The target is a RelE-family toxin from a Clostridium toxin-antitoxin system: MDIGYSDKKVQKICENKKEAIKKLGQDVALKMFQRLQWIAKAPNLDFFNTSYKFLRLHKLSGNYDGMYALDINKQYRLIFYPCNEEGEPDTESDFKSISIVTIQEVSKHYE

The starting binder is a 125-residue nanobody: DVQLVESGGGSVQAGGSLRLSCAASGKTDSISQMGWFRQAPGKEREGVAAGHRVLDVTYYADSVKGRFTVSLDNAENTVYLQMNSLKPEDTALYYCAASYMILTLSRMGRAADYWGQGTQVTVSS

In silico complex, binder last:
Amino acid sequence: MDIGYSDKKVQKICENKKEAIKKLGQDVALKMFQRLQWIAKAPNLDFFNTSYKFLRLHKLSGNYDGMYALDINKQYRLIFYPCNEEGEPDTESDFKSISIVTIQEVSKHYE
Amino acid sequence: DVQLVESGGGSVQAGGSLRLSCAASGKTDSISQMGWFRQAPGKEREGVAAGHRVLDVTYYADSVKGRFTVSLDNAENTVYLQMNSLKPEDTALYYCAASYMILTLSRMGRAADYWGQGTQVTVSS
């Protein structure tokens, strides 16, 4: 799948080892990179409802309406929009048709 | 603030091999993905192969799978393209590209942050 980012700050955390370790610590950073690697190789988002169920892919609400989360560890999660082929947010389509995600945030569960 | 310099192009008989190199210089610590693109005369530029610096992620065009291998040397800030079993249709100008993001070859072709000048590969039958 393609992986985009909501802003340059999020991109730097996700795409730079030094920045990720600085912001998240080494353990969380390495686990985040593993999730990103799995997303990058996955053919579509439905892969996380079947092959990677332990990451607890789930829809968010409230201030995160239209967004989804995957677990990094007990404390951290990866928050993203599913996107259509044009790269626009798409909360209505079947996950089998979702091949682009936009990372919004890497944050603690209770924030 | 990043420069990409390709090398290793040349002429080879069909069935032969070449290894392309692309060295990145400047502010390279933010580069996450490097890849290879090619453009034959009269055709659009197409993605060939790409690899991520940090993650174990590689991409290949269907036309080169099993023949070409992309690899990265992070100590030298260099991406390589090992091209085996070369065919006349592989003749093209080969470009190095670099990105801050994880992209498929299609999106990297539109959204790569840096591009090299290219190196010519010619495969004669």

The site combines helical and strand surfaces. The binder's CDR2 rests Val54, Leu55 and Val57 on a helical patch formed by target Phe33, Leu36, Gln37, Ala40 and Lys41, while its Ser32 and His52 hydrogen bond to target Glu15. CDR3 meets the target's N-terminal strand at Asp2 and Ile3 and also reaches Gln11. Numbering is sequential along each chain, without an antibody scheme.

All structures and binding effects here are computed rather than measured, and could be mistaken. Each candidate makes swaps in the current lead, initially the starting binder, and replaces it only if predicted to be better.

We begin in CDR3 with leucine 103 to tyrosine and threonine 104 to isoleucine. Leu103 only grazes target Asp2, to which Thr104 makes a backbone hydrogen bond. With these swaps, the predicted association improves, and both are kept. Tyr103 now lies against Asp2, and Ile104 retains the backbone bond. The broad ring probably covers the strand better, though either swap could be responsible.

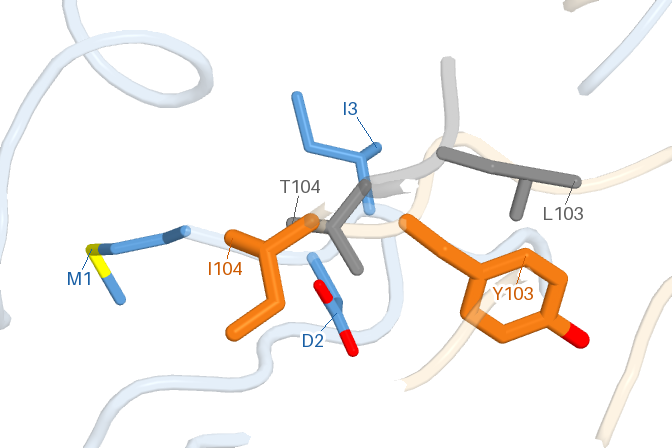
Thr104 to Ile and Leu103 to Tyr beside target Met1, Asp2 and Ile3, with old side chains gray, new ones orange and target residues blue. Here and below, any dashes link polar atoms that lie close in one sampled model; the text goes by what most predictions agree on, which may be fewer bonds.

Next come isoleucine 102 to leucine and alanine 111 to arginine. Ile102 pairs backbone to backbone with target Ile3 and leans on it, while Ala111 has no lasting contact. This form is predicted to perform far better and becomes the current lead. Leu102 keeps both interactions and also reaches target Ala40, and Arg111 hydrogen bonds to the backbone of target Glu85. Leucine branches farther from the main chain, which may let it bridge strand and helix, and arginine's length may supply another anchor.

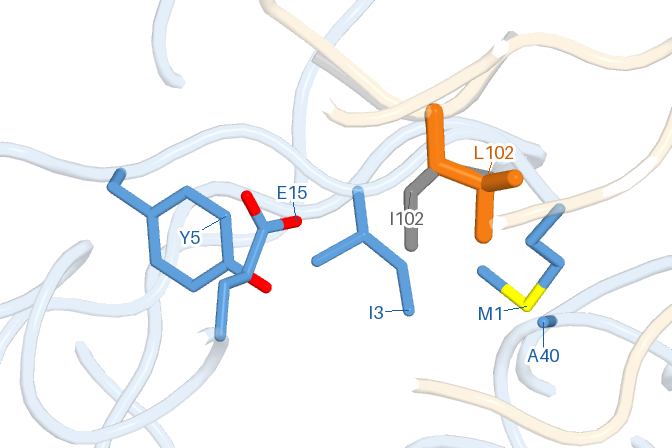
Ile102 to Leu among target Met1, Ile3, Tyr5, Glu15 and Ala40.

The following candidate takes aspartate 56 to glycine and methionine 101 to arginine. Asp56's backbone hydrogen bonds to target Gln37 and Lys41, and Met101 rests on target Gly4. The variant is expected to bind better, so both swaps carry forward. Gly56 has no stable contact and Arg101 merely brushes target residues 3 to 5, but binder Leu55 gains a backbone bond to Gln37. Glycine may let CDR2 settle differently, although the contacts hardly explain the gain.

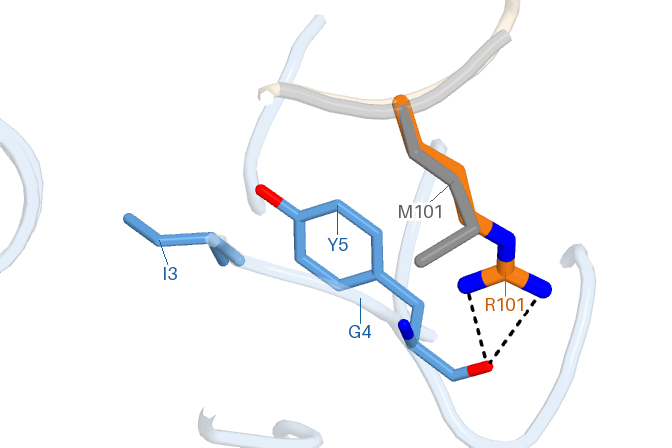
Met101 to Arg beside target Ile3, Gly4 and Tyr5.

Now we try tyrosine 100 to threonine and arginine 107 to lysine. Tyr100's backbone bonds to target Gln11. In the current lead, Arg107 forms salt bridges with target Asp2 and Glu85, hydrogen bonds to Ser99 and its backbone, and lies against Asp2 and Ile100. The modelled interface is plausibly much less stable, and no reliable pose emerges. Lysine keeps the charge but may be unable to serve as many partners as a guanidinium group, and losing the tyrosine could also matter.

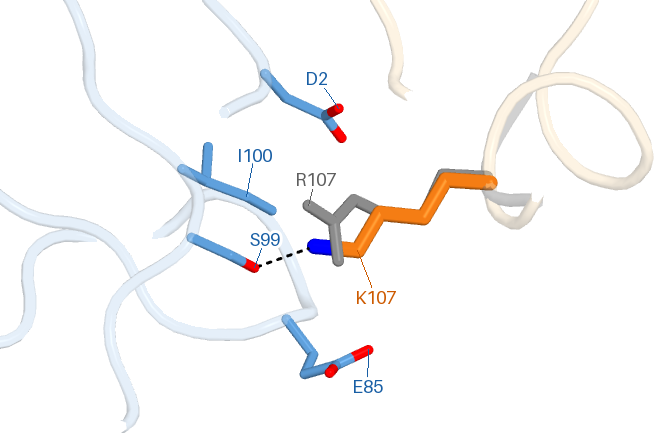
Arg107 to Lys among target Asp2, Glu85, Ser99 and Ile100.

Leucine 102 to tyrosine is paired with isoleucine 104 to leucine. Leu102 spans target Ile3 and Ala40, while Ile104 touches target Met1 and bonds to Asp2. In silico, affinity falls far below the current lead's, and the binder's placement is uncertain. A tyrosine may be too large for the space between strand and helix.

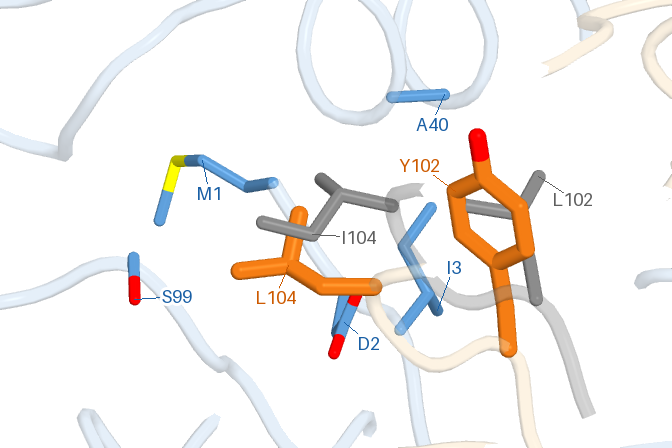
Leu102 to Tyr and Ile104 to Leu near target Met1, Asp2, Ile3, Ala40 and Ser99.

Another candidate changes tyrosine 100 to glutamine and tyrosine 103 to lysine, at the contacts with target Gln11 and Asp2 respectively. The predicted association deteriorates sharply, leaving no trustworthy pose. A lysine near an aspartate looks attractive, but flexible polar chains may be poor substitutes for the two rings.

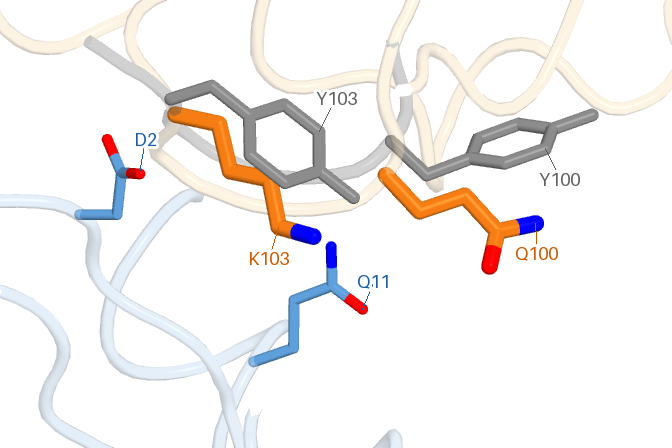
Tyr103 to Lys and Tyr100 to Gln with target Asp2 and Gln11.

Leucine 102 to isoleucine comes with arginine 111 to lysine. The old residues touch target Ile3 and Ala40, and the Glu85 backbone, respectively. This form is predicted to perform far worse than the current lead. Ile102 still pairs with Ile3 but loses Ala40, and Lys111 only skims target Glu85 and Glu86. Both contacts gained earlier at these positions disappear, suggesting that shape and reach matter even when chemical class is conserved.

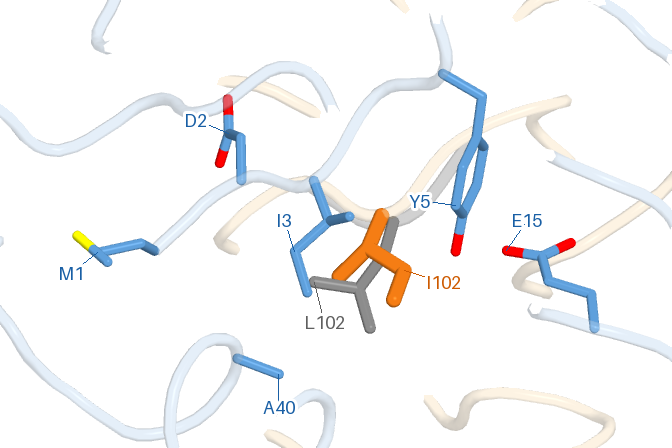
Leu102 to Ile among target Met1, Asp2, Ile3, Tyr5, Glu15 and Ala40.

Then we have tyrosine 59 to tryptophan and arginine 107 to leucine. Tyr59, in CDR2, hydrogen bonds to the backbone of target Ala40, and Arg107 links target Asp2, Glu85 and Ser99. The variant is expected to be much less able to bind, and cannot be placed with confidence. Leucine can make none of arginine's side-chain polar bonds and tryptophan lacks the hydroxyl, so either loss could account for it.

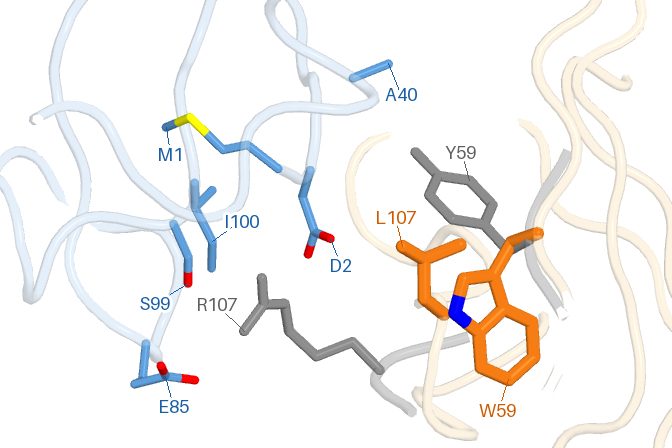
Arg107 to Leu and Tyr59 to Trp, laid onto the earlier design's pose, with target Met1, Asp2, Ala40, Glu85, Ser99 and Ile100.

Tyrosine 100 to arginine and tyrosine 103 to lysine revisit the residues facing target Gln11 and Asp2. The computed interface is plausibly far less stable, with no dependable pose. Extra positive charge apparently cannot replace the rings, despite the acidic target residues nearby.

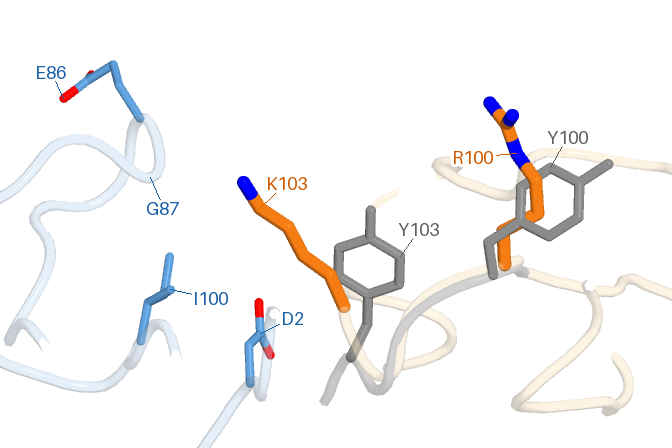
Tyr103 to Lys and Tyr100 to Arg, laid onto the earlier design's pose, with target Asp2, Glu86, Gly87 and Ile100.

The next pair is serine 32 to isoleucine, in CDR1, and tyrosine 103 to serine. Ser32 hydrogen bonds to target Gln11 and Glu15, and Tyr103 covers Asp2. Computed affinity declines steeply, and the pose is unresolved. Isoleucine brings no hydroxyl to those polar partners, while serine probably leaves Asp2 uncovered.

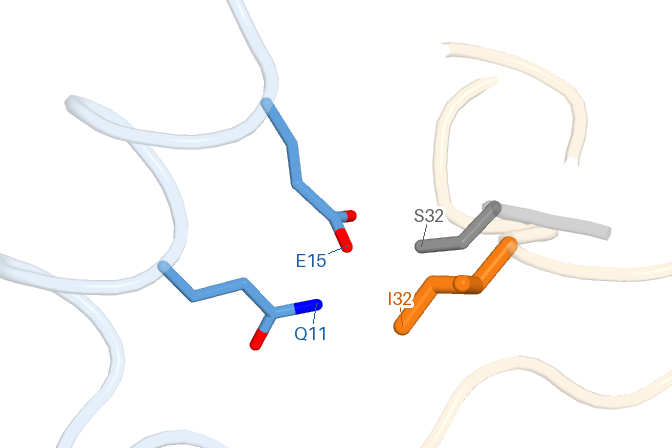
Ser32 to Ile beside target Gln11 and Glu15.

Tyrosine 100 to serine accompanies leucine 102 to isoleucine, altering the residues at target Gln11 and at Ile3 and Ala40. The association seems to deteriorate greatly in the model. Ser100 preserves the backbone bond to Gln11 and Ile102 holds Ile3, but Ala40 is again lost. That repeated loss points to leucine's reach, though Tyr100's ring may also contribute.

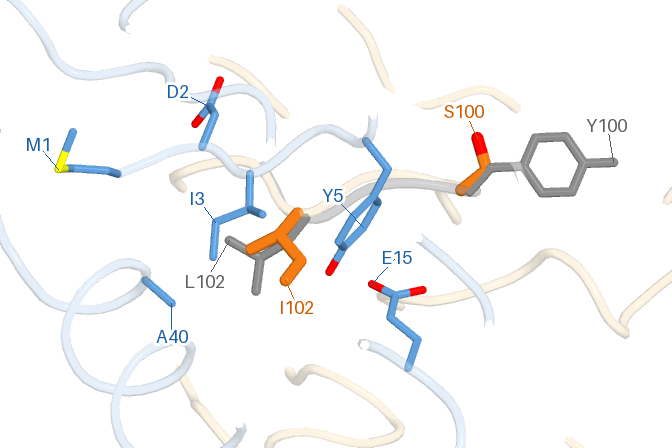
Leu102 to Ile and Tyr100 to Ser, with target Met1, Asp2, Ile3, Tyr5, Glu15 and Ala40.

We move to valine 54 to phenylalanine and tyrosine 103 to arginine. Val54 nestles against target Glu15 and Phe33, and Tyr103 against Asp2. This form is predicted to fare far worse than the current lead, without a convincing pose. Phenylalanine may overfill a spot that suits valine, but the arginine could equally be at fault.

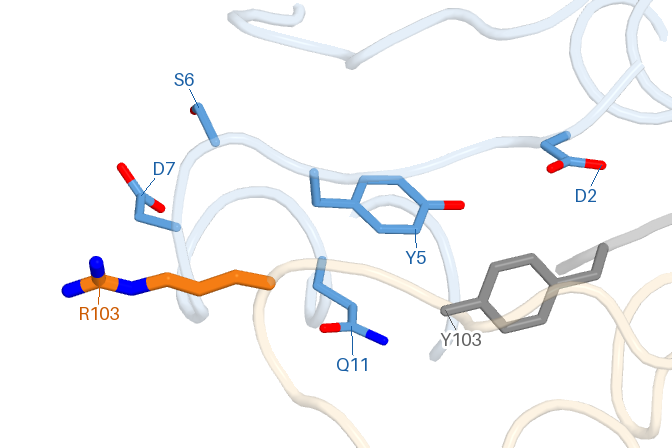
Tyr103 to Arg, laid onto the earlier design's pose, with target Asp2, Tyr5, Ser6, Asp7 and Gln11.

Leucine 102 to arginine is combined with arginine 107 to glutamate. Leu102 sits on target Ile3 and Ala40, and Arg107 pairs with target Asp2 and Glu85. The binder is expected to be far less able to engage the target, and its position is unclear. Both swaps look chemically mismatched, putting a charge on a nonpolar patch and an acid between acids.

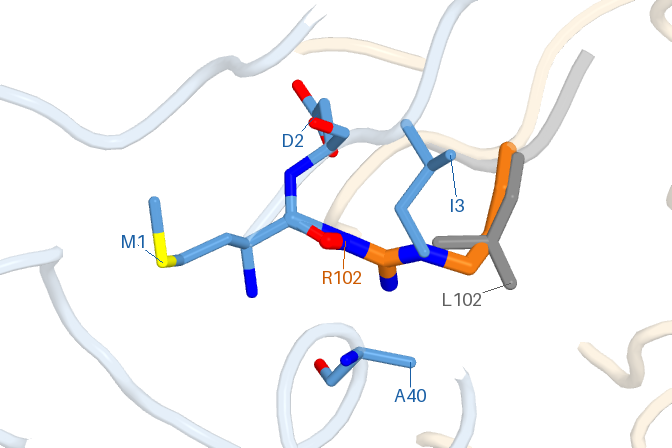
Leu102 to Arg near target Met1, Asp2, Ile3 and Ala40.

Serine 32 to phenylalanine and tyrosine 103 to glycine change the side chains meeting target Gln11, Glu15 and Asp2. The modelled interface is plausibly much less stable, and no firm pose results. As with isoleucine, a bulky nonpolar group at 32 forfeits the hydroxyl, while glycine may both uncover Asp2 and loosen CDR3.

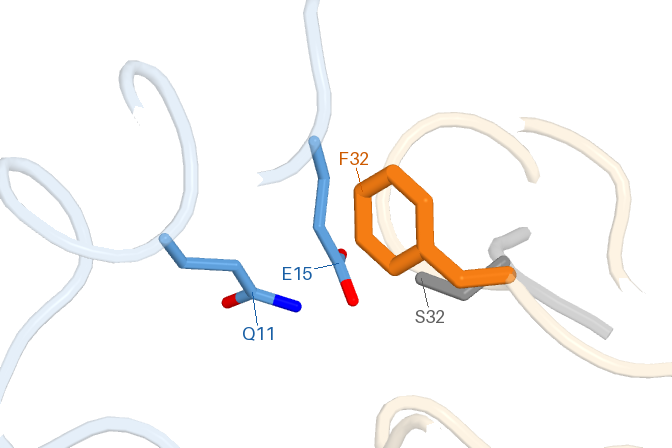
Ser32 to Phe beside target Gln11 and Glu15.

Now come tyrosine 100 to tryptophan and tyrosine 103 to tryptophan, again opposite target Gln11 and Asp2. In silico, affinity drops far below the current lead's. Trp100 keeps the backbone bond and Trp103 still rests on Asp2, so the contacts do not explain the drop. Aromatic character alone appears insufficient at one or both positions.

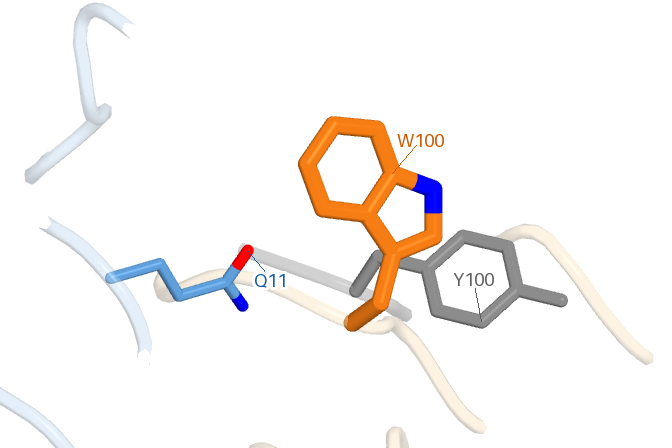
Tyr100 to Trp beside target Gln11.

Leucine 102 to valine goes with tyrosine 103 to asparagine, at the contacts with target Ile3, Ala40 and Asp2. The predicted association weakens severely, and the pose is doubtful. Valine, branched like isoleucine but smaller, probably falls short of Ala40, and asparagine offers little surface.

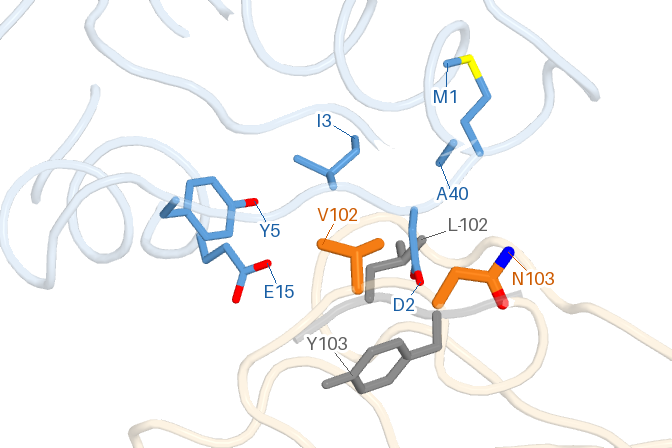
Leu102 to Val and Tyr103 to Asn among target Met1, Asp2, Ile3, Tyr5, Glu15 and Ala40.

A further candidate takes tyrosine 103 to arginine and isoleucine 104 to threonine. Both old residues meet target Asp2, and Ile104 also touches Met1. This form is predicted to perform far worse than the current lead. Arg103 lies on Asp2 without forming a salt bridge, and Thr104 keeps the old contacts while adding a hydrogen bond to Asp2. However, binder Leu102 no longer packs against target Ile3, which may outweigh the new bond.

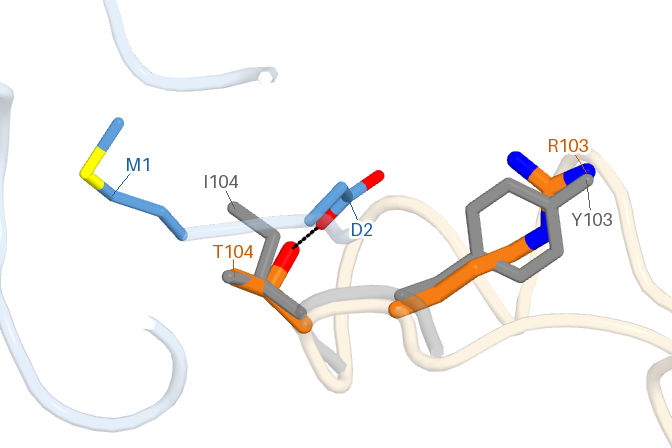
Ile104 to Thr and Tyr103 to Arg beside target Met1 and Asp2.

Tyrosine 103 to tryptophan and isoleucine 104 to proline alter the same pair at target Met1 and Asp2. The variant is expected to be much less able to bind, and has no credible pose. Proline lacks an amide hydrogen and constrains the backbone, which could disrupt the bond to Asp2, although tryptophan has appeared in a weaker design already.

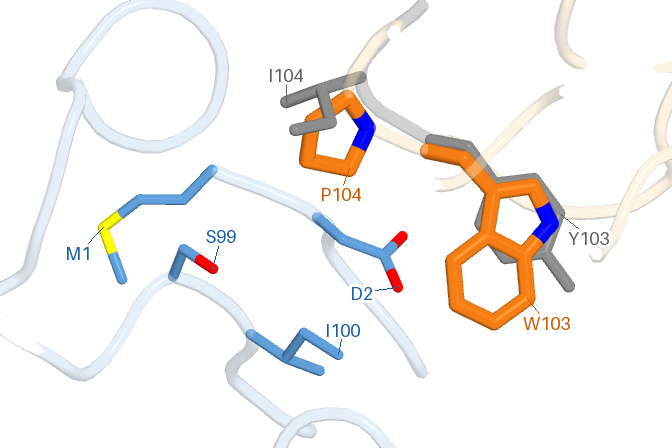
Ile104 to Pro and Tyr103 to Trp near target Met1, Asp2, Ser99 and Ile100.

The best design overall is the third candidate, carrying Gly56, Arg101, Leu102, Tyr103, Ile104 and Arg111. It is predicted to bind far better than the start, with a confidently modelled interface.

Its sequence is: DVQLVESGGGSVQAGGSLRLSCAASGKTDSISQMGWFRQAPGKEREGVAAGHRVLGVTYYADSVKGRFTVSLDNAENTVYLQMNSLKPEDTALYYCAASYRLYILSRMGRRADYWGQGTQVTVSS

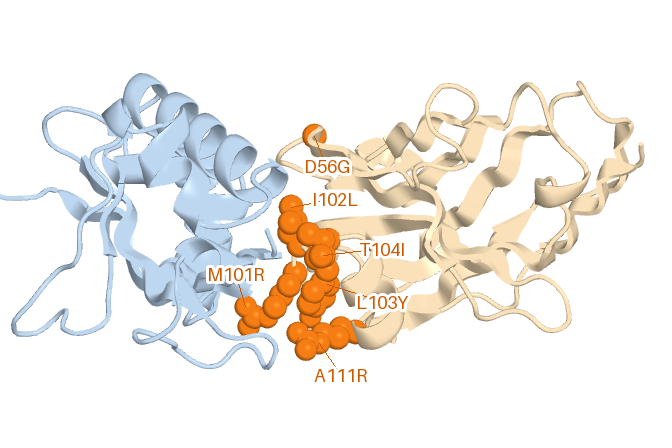
The whole final complex, with the target pale blue, the binder pale orange and side chains that differ from the start as orange spheres.

Because swaps always came in pairs, preferences at single positions remain inferences. The predictions favor a CDR3 that follows the target's N-terminal strand, with leucine at 102 bridging Ile3 and Ala40, tyrosine at 103 over Asp2, and isoleucine at 104 beside Met1. They favor tyrosine at 100, arginine at 107 between target Asp2 and Glu85, and arginine at 111 reaching the Glu85 backbone. Elsewhere, the favored binder offers Ser32 and His52 to target Glu15, aliphatic residues at 54, 55 and 57 to the helical patch, and Tyr59 to the Ala40 backbone. The predictions argue against bulky nonpolar groups at 32, beta-branched, aromatic or charged residues at 102, proline at 104, replacing the tyrosines at 100 and 103, and giving up either anchoring arginine, even for lysine.